# Mutating a minibinder against a VapC family toxin

The target was a VapC family toxin from a type II toxin-antitoxin system of Spirosomataceae.

Target sequence: MNLFFDTSTLVKYYLSEIGSDSVEKLIIEPTHQIWLSELVKTEFYSALFRRLRTRELTDTQVQSAIAGFEISIQQFHIQPINSLVLRETELFLKTQGKNYPIRTLDALHFCTFQLLADTDWAFVTADTPFANFVSQLGYEVINPMVF

Starting binder: HYYDENLTVEELIEIAEELIAELEEEVARLKRELAREEGRGNEEGAAEVRREIRQAEKHISLLRNFIRGARKRAGDPDAVRERFRKILALIGLV

Predicted structure:
């Protein structure tokens, strides 16, 4: 099965928080292939340092997660943000923006998934409202927060 | 050129298989180059070769996923052709 993770999902693999066990199970399943947007390379650090500022993590925990991320990211399939992804994202926002308050970065993740997806693909996001919205559009979605 | 609107599903699968074979030969060549760069202690050169290997492996996976999907949708050749065009764009051939 091909699984596309957004940053909210991916960060849980490197931390011990709600949903982390579910994400680990998705990654270690030998029949799964994990796909990411290039956005994770920037969003990951923002997500970790927010947790440092809110005291959810210590400095040591942040540095451990960064070290693990920089090693393991090389083993996932990463799709660059190119003009094709941007064009698909523009269309998605034009057609769905009135129905849901779609954040641009969430749209970029989802639209990268839309381009890659075929049979046996699922979008994986820990953002429950967004997961429910795109599931209602007919896409296969996994939410590690309720998995 | 890959824009022939009259290609059958079987012909599209054959093209994808040929592209995979070419990419597999490229991966084999790149793995030999990687061993040489590592043997020289050239970490910058080795890192570049590793990036090229990962990109080729990503493209192989996309093409294999296309072939599986095309077999399941063999009764809808227009959908298969549209998917193939998207795959070519994703791997940079159009």
């Amino acid at each position: 099965m091909n699984l596309f993770f957004d940053t909210s999902t991916l960060v849980k693999y490197y931390l011990s928080e709600i949903g982390s066990d579910s994400v680990e199970k998705l990654i270690i399943e030998p029949t799964h292939q994990i796909w990411l947007s290039e956005l994770v390379k920037t969003e990951f650090y923002s997500a970790l340092f927010r947790r440092l500022r809110t005291r959810e993590l210590t400095d040591t925990q942040v540095q451990s997660a960064i070290a693990g991320f920089e090693i393991s990211i090389q083993q996932f399939h990463i799709q660059p943000i190119n003009s094709l992804v941007l064009r698909e994202t523009e269309l998605f926002l034009k057609t769905q923006g009135k129905n849901y308050p779609i954040r641009t970065l969430d749209a970029l993740h989802f639209c990268t998934f839309q381009l890659l997806a075929d049979t046996d693909w699922a979008f994986v996001t820990a953002d429950t409202p967004f997961a429910n919205f795109v599931s209602q559009l007919g896409y296969e979605v996994i939410n590690p927060m309720v998995f | 050129h890959y824009y022939d609107e009259n290609l059958t599903v079987e012909e599209l699968i054959e093209i994808a298989e040929e592209l995979i074979a070419e990419l597999e030969e490229e991966v084999a060549r790149l793995k030999r180059e990687l061993a040489r760069e590592e043997g020289r202690g050239n970490e910058e050169g080795a890192a570049e070769v590793r990036r090229e290997i990962r990109q080729a492996e990503k493209h192989i996976s996309l093409l294999r996923n296309f072939i599986r999907g095309a077999r399941k949708r063999a009764g809808d050749p227009d959908a298969v052709r549209e998917r193939f065009r998207k795959i070519l764009a994703l791997i940079g051939l159009v």

All structures and binding effects here are computed estimates, which only experiments could confirm.

1. The first mutant paired R54→Q in the binder's helix 2 with K86→R in helix 3. R54 had rested against the target's Q74, while K86 had no lasting contact. The predicted effect was positive, and this became the working design. Q54 stayed against Q74 and added a hydrogen bond to its backbone, and R86 reached the target's L115. Either the amide's hydrogen bond or the arginine's extra packing could explain the gain.

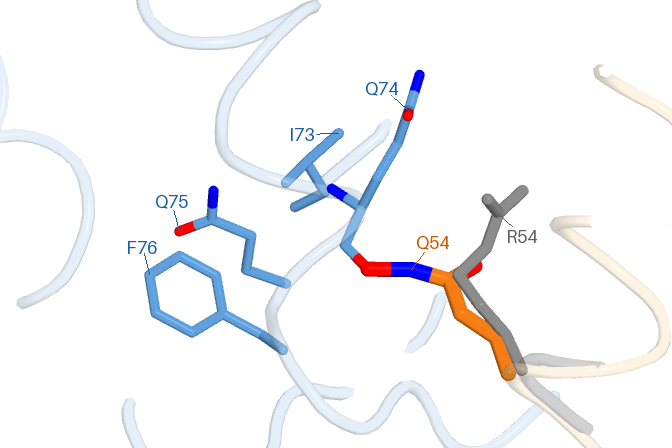
R54→Q, with the old side chain in gray, the new one in orange, and target residues I73, Q74, Q75 and F76 in blue. Each close-up shows one of several predicted models, with close polar atoms joined by dashes; a bond that most other predictions lack is treated as absent in the text.

2. Next came N65→Y in helix 2 and R83→K in helix 3. N65 had only grazed the target's N2, W35, D118 and W121, whereas R83 hydrogen-bonded to the target backbone at L115, L116 and A117 and formed a salt bridge with D118. The pair was computed to be strongly unfavorable and was dropped. The binder could no longer be placed reliably on the target. Lysine keeps the charge but lacks arginine's broad fan of hydrogen-bond donors, a plausible cause, though the bulky tyrosine may also have interfered.

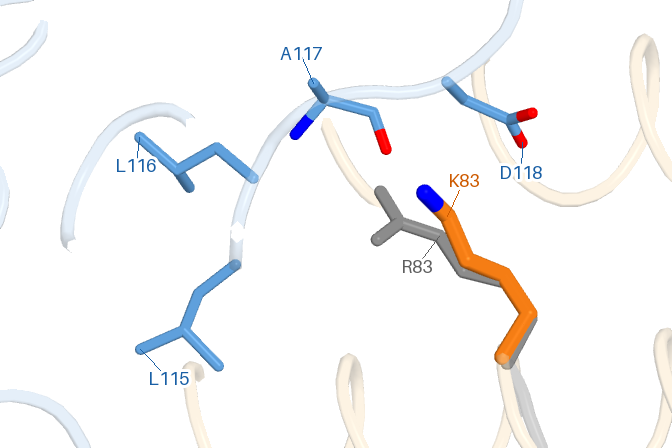
R83→K laid onto the working design's pose, with target residues L115, L116, A117 and D118.

3. R51→Y changed a helix 2 residue that had no stable contact with the target. Its predicted effect was large and positive, so it joined the working design. Y51 itself only brushed the target's P80, but its neighbors changed their contacts. The binder's Q55 gained a hydrogen bond to the target's I78 backbone and settled against P80, while Q54 traded its packing against the target's Q74 for a hydrogen bond to the I73 backbone. The benefit was probably indirect, with tyrosine helping this stretch of helix sit better.

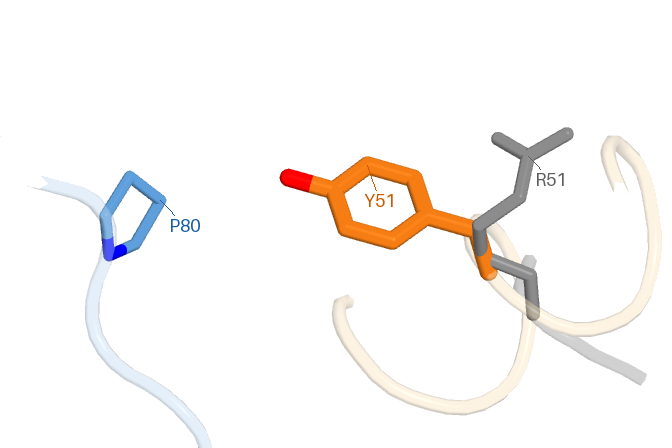
R51→Y beside the target's P80.

4. E57→Q removed a negative charge from helix 2, at a position in faint contact with the target's H77. The predicted effect was neutral, and E57 stayed. Glutamine made the same glancing contact, suggesting that the charge mattered little there.

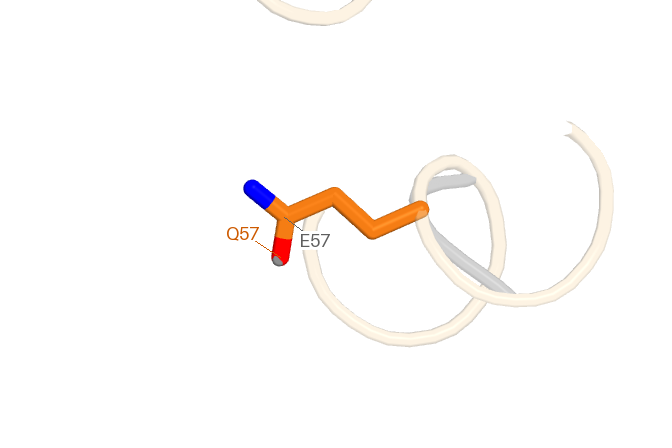
E57→Q, with no target residue close enough to be drawn.

5. Y51→E put an acid in place of the ring that lightly touched the target's P80. This was computed to be highly unfavorable, so tyrosine was retained. E51 just reached the target's K41, but the binder's Q55 lost its packing against P80, and the binder's K72 lost a salt bridge to the target's D120. Since tyrosine outperformed both arginine and glutamate, an uncharged ring seemed better suited to supporting the neighboring contacts.

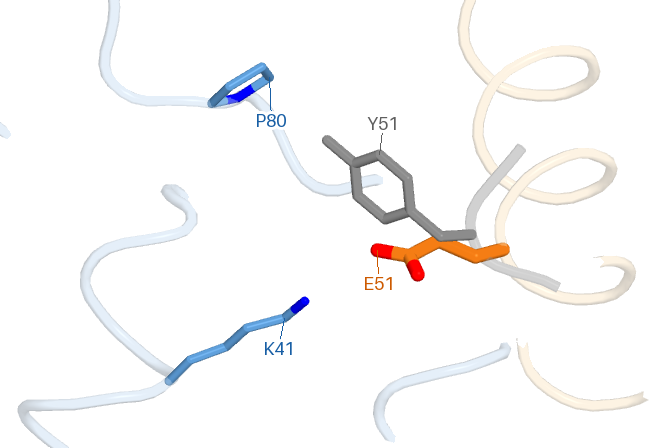
Y51→E with target residues K41 and P80.

6. This mutant combined K58→L in helix 2 with R83→F. K58 had lain against the target's W35 and H77 and hydrogen-bonded to Q79 and the I78 backbone; R83 held the target segment from L115 to D118. The predicted effect was sharply negative, and neither mutation was kept. No trustworthy bound arrangement emerged. Neither hydrophobic side chain can donate a hydrogen bond, so lost polar contacts were a likely cause, although each mutation's share was unknown.

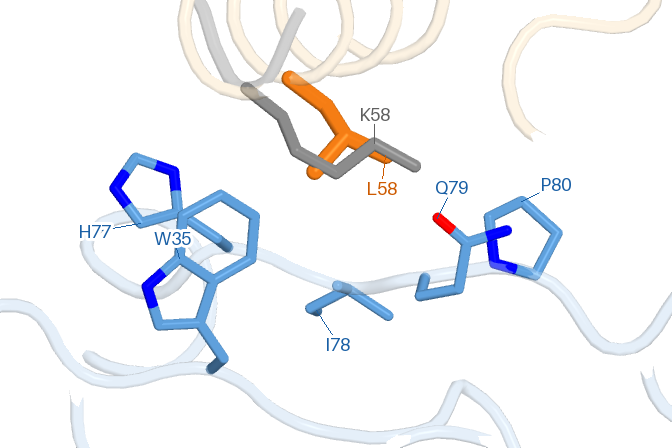
K58→L with target residues W35, H77, I78, Q79 and P80.

7. L62→W enlarged a helix 2 side chain nestled against the target's W35 and L116. The change was computed to be very unfavorable, leaving leucine in place. The binder's position on the target became uncertain. Both residues are hydrophobic, so the likely problem was shape: a large, rigid indole may not fit the space that leucine filled.

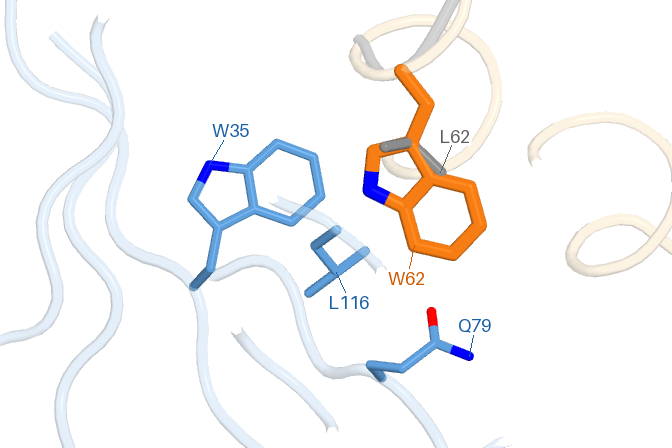
L62→W laid onto the working design's pose, with target residues W35, Q79 and L116.

8. K58→N and N65→R together moved a positive charge along helix 2. K58 had contacted the target's W35, H77, I78 and Q79, and in the working design N65 hydrogen-bonded to the target's N2. A strongly negative predicted effect ruled the pair out. With no dependable model of the complex, the cause remained open. Asparagine may have been too short to cover lysine's contacts, or arginine too large for position 65.

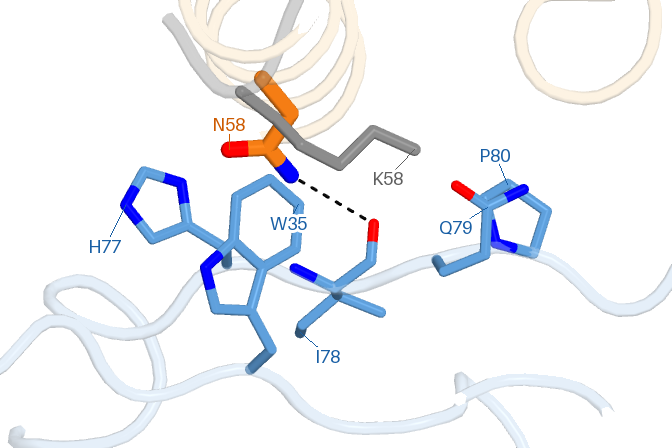
K58→N with target residues W35, H77, I78, Q79 and P80.

9. In helix 3, R83→Y was tried with A89→S. R83 had bonded to the target's L115–A117 backbone and paired with D118, while A89 only skimmed the target's L84. The mutant was computed to be heavily unfavorable and was set aside. It had no well-defined placement on the target. Lysine, phenylalanine and tyrosine at position 83 had now all accompanied this result, which pointed to a need for arginine, though each had come with a second mutation.

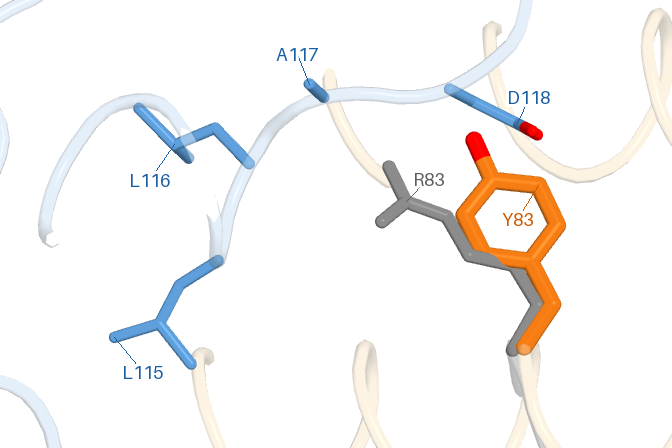
R83→Y laid onto the working design's pose, with target residues L115, L116, A117 and D118.

10. S61→A and N65→L replaced two polar side chains on helix 2. S61 had hydrogen-bonded to the target's Q33 and leaned on W35 and H77, and N65 had hydrogen-bonded to the target's N2. Together they were computed to be favorable, and both entered the working design. A61 kept the contacts with W35 and H77, and L65 packed against the target's W121. Both hydrogen bonds disappeared, as did the salt bridge from the binder's K72 to the target's D120. Nonpolar side chains probably suited this aromatic patch, since polar groups pay a price for shedding water, but neither mutation could be credited alone.

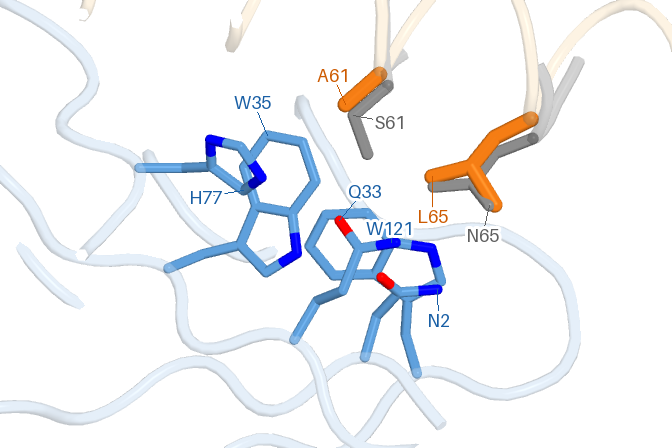
S61→A and N65→L with target residues N2, Q33, W35, H77 and W121.

11. N6→G, in a binder loop with no regular target contact, was combined with Q55→N in helix 2. Q55 had hydrogen-bonded to the target's I78 backbone and rested on P80. The predicted effect was very negative, and the working design stood. N55 made no lasting contact, the binder's K58 lost its hydrogen bond to the target's Q79, and R83 lost its packing against the target's D118. Asparagine has the same amide as glutamine on a chain one carbon shorter, and it probably fell short. Glycine may have added a cost by loosening the loop.

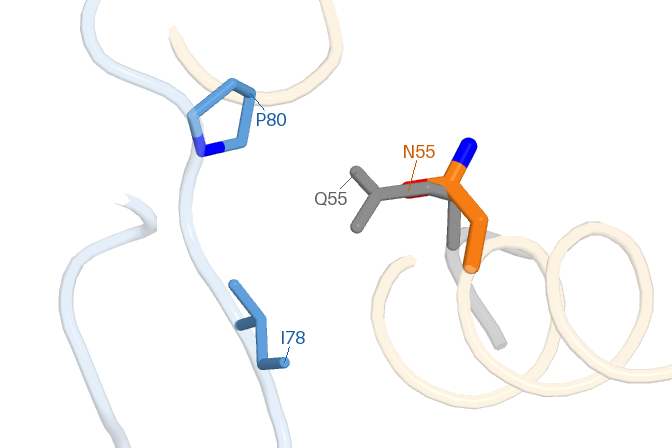
Q55→N with target residues I78 and P80.

12. R64→E reversed a charge on helix 2, at a position that did not consistently touch the target. The computed effect was negligible, and the mutation was not adopted. E64 found no partner on the target either, which likely explained the indifference.

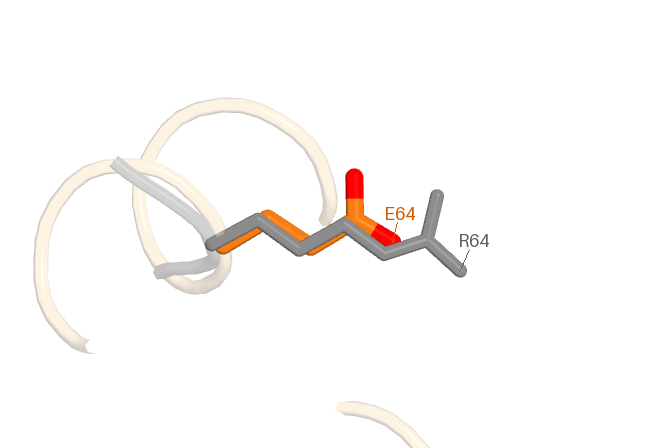
R64→E, with no target residue near enough to appear.

13. Q55→N was then paired with E14→R in helix 1. E14 had no persistent target contact, while Q55 engaged the target's I78 and P80. This combination was computed to be unfavorable and was discarded. Neither new side chain held on to the target, and although the binder's L90 gained contact with the target's Q79, R83 again lost its packing against D118. The shortened side chain at 55 was the likelier cause.

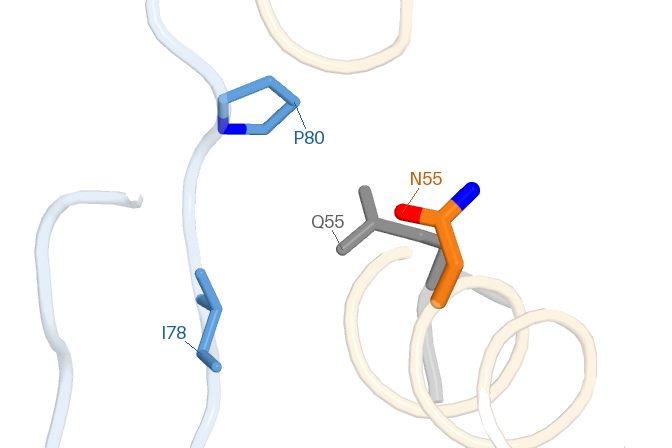
Q55→N beside the target's I78 and P80.

14. Another mutant joined Q55→N to E57→Q, altering the residue that met the target's I78 and P80 and the one that grazed its H77. The predicted effect was negative, so neither was carried forward. Q57 still grazed H77, and N55 again lost the glutamine's contacts. Because E57→Q alone had been neutral in an earlier working design, this strengthened the case that position 55 needed glutamine's reach.

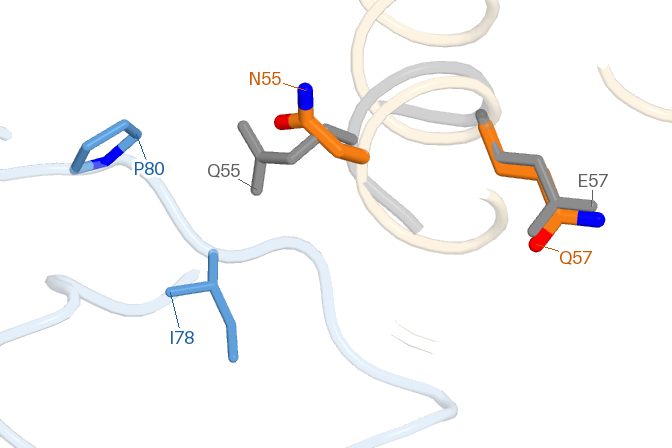
Q55→N and E57→Q with target residues I78 and P80.

15. E17→Q neutralized a helix 1 residue with no sustained target contact. Predicted binding was essentially unchanged, and the working design kept E17. Q17 also stayed out of the interface, presumably leaving the charge little to influence.

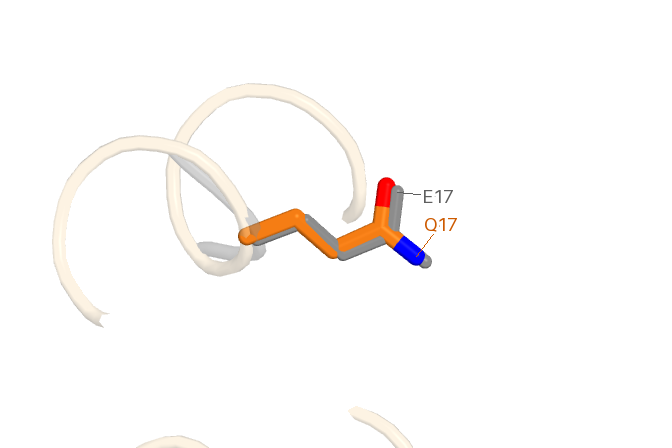
E17→Q, with no target residue within drawing distance.

16. L12→A was tested together with E17→Q, both at helix 1 positions that did not engage the target. The pair was computed to be about neutral and was not kept. Neither replacement formed a steady contact, and the modelled complex apparently tolerated the smaller side chain at 12.

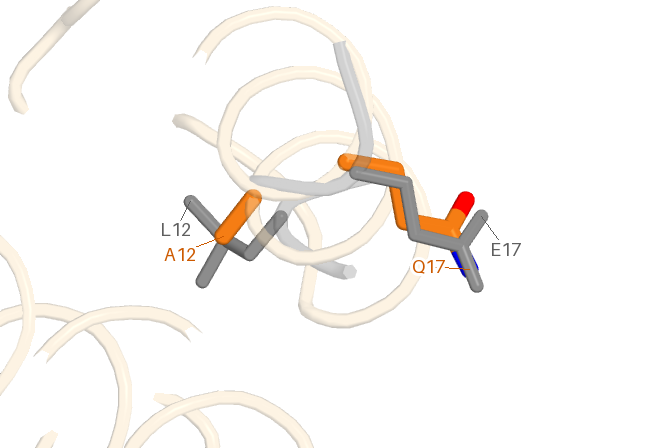
L12→A and E17→Q, with no target residue close enough to show.

The best design overall was mutant 10, which carried R51→Y, R54→Q, S61→A, N65→L and K86→R. It was computed to be far more favorable than the starting binder, and its interface was predicted with confidence.

Final binder: HYYDENLTVEELIEIAEELIAELEEEVARLKRELAREEGRGNEEGAAEVRYEIQQAEKHIALLRLFIRGARKRAGDPDAVRERFRRILALIGLV

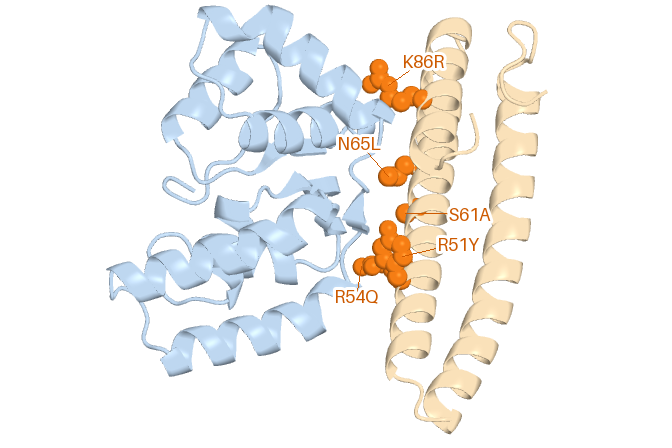
The whole final complex, with the target in pale blue, the binder in pale orange, and side chains that differ from the start as orange spheres.

Against this target, the predictions favored a binder whose helices 2 and 3 offered long polar side chains to exposed backbone. The binder's Q54 bonded to the target backbone at I73, Q74 and F76, and its Q55 and K58 both reached the backbone of I78. K58 also bonded to the target's Q79 and lay across W35 and H77. On helix 3, R83 tied the target's L115–A117 backbone to the binder and paired with D118. At the edge, tyrosine at binder position 51 was strongly preferred to either charged residue tried, apparently for its effect on its neighbors.

Alongside these polar anchors, the predictions favored small to medium nonpolar residues: the binder's A61, L62 and L65 covered the target's W35, H77, L116 and W121. The binder's L90, which was never varied, sat against the target's L84, L115 and L116, and R86 added packing at L115.

The predictions argued against tryptophan at binder position 62 and a charge at 51. On the evidence of paired mutations, they also argued against shortening Q55 or replacing K58 or R83, even with lysine in the case of R83. The charge changes tried at binder positions 17, 57 and 64 made little computed difference.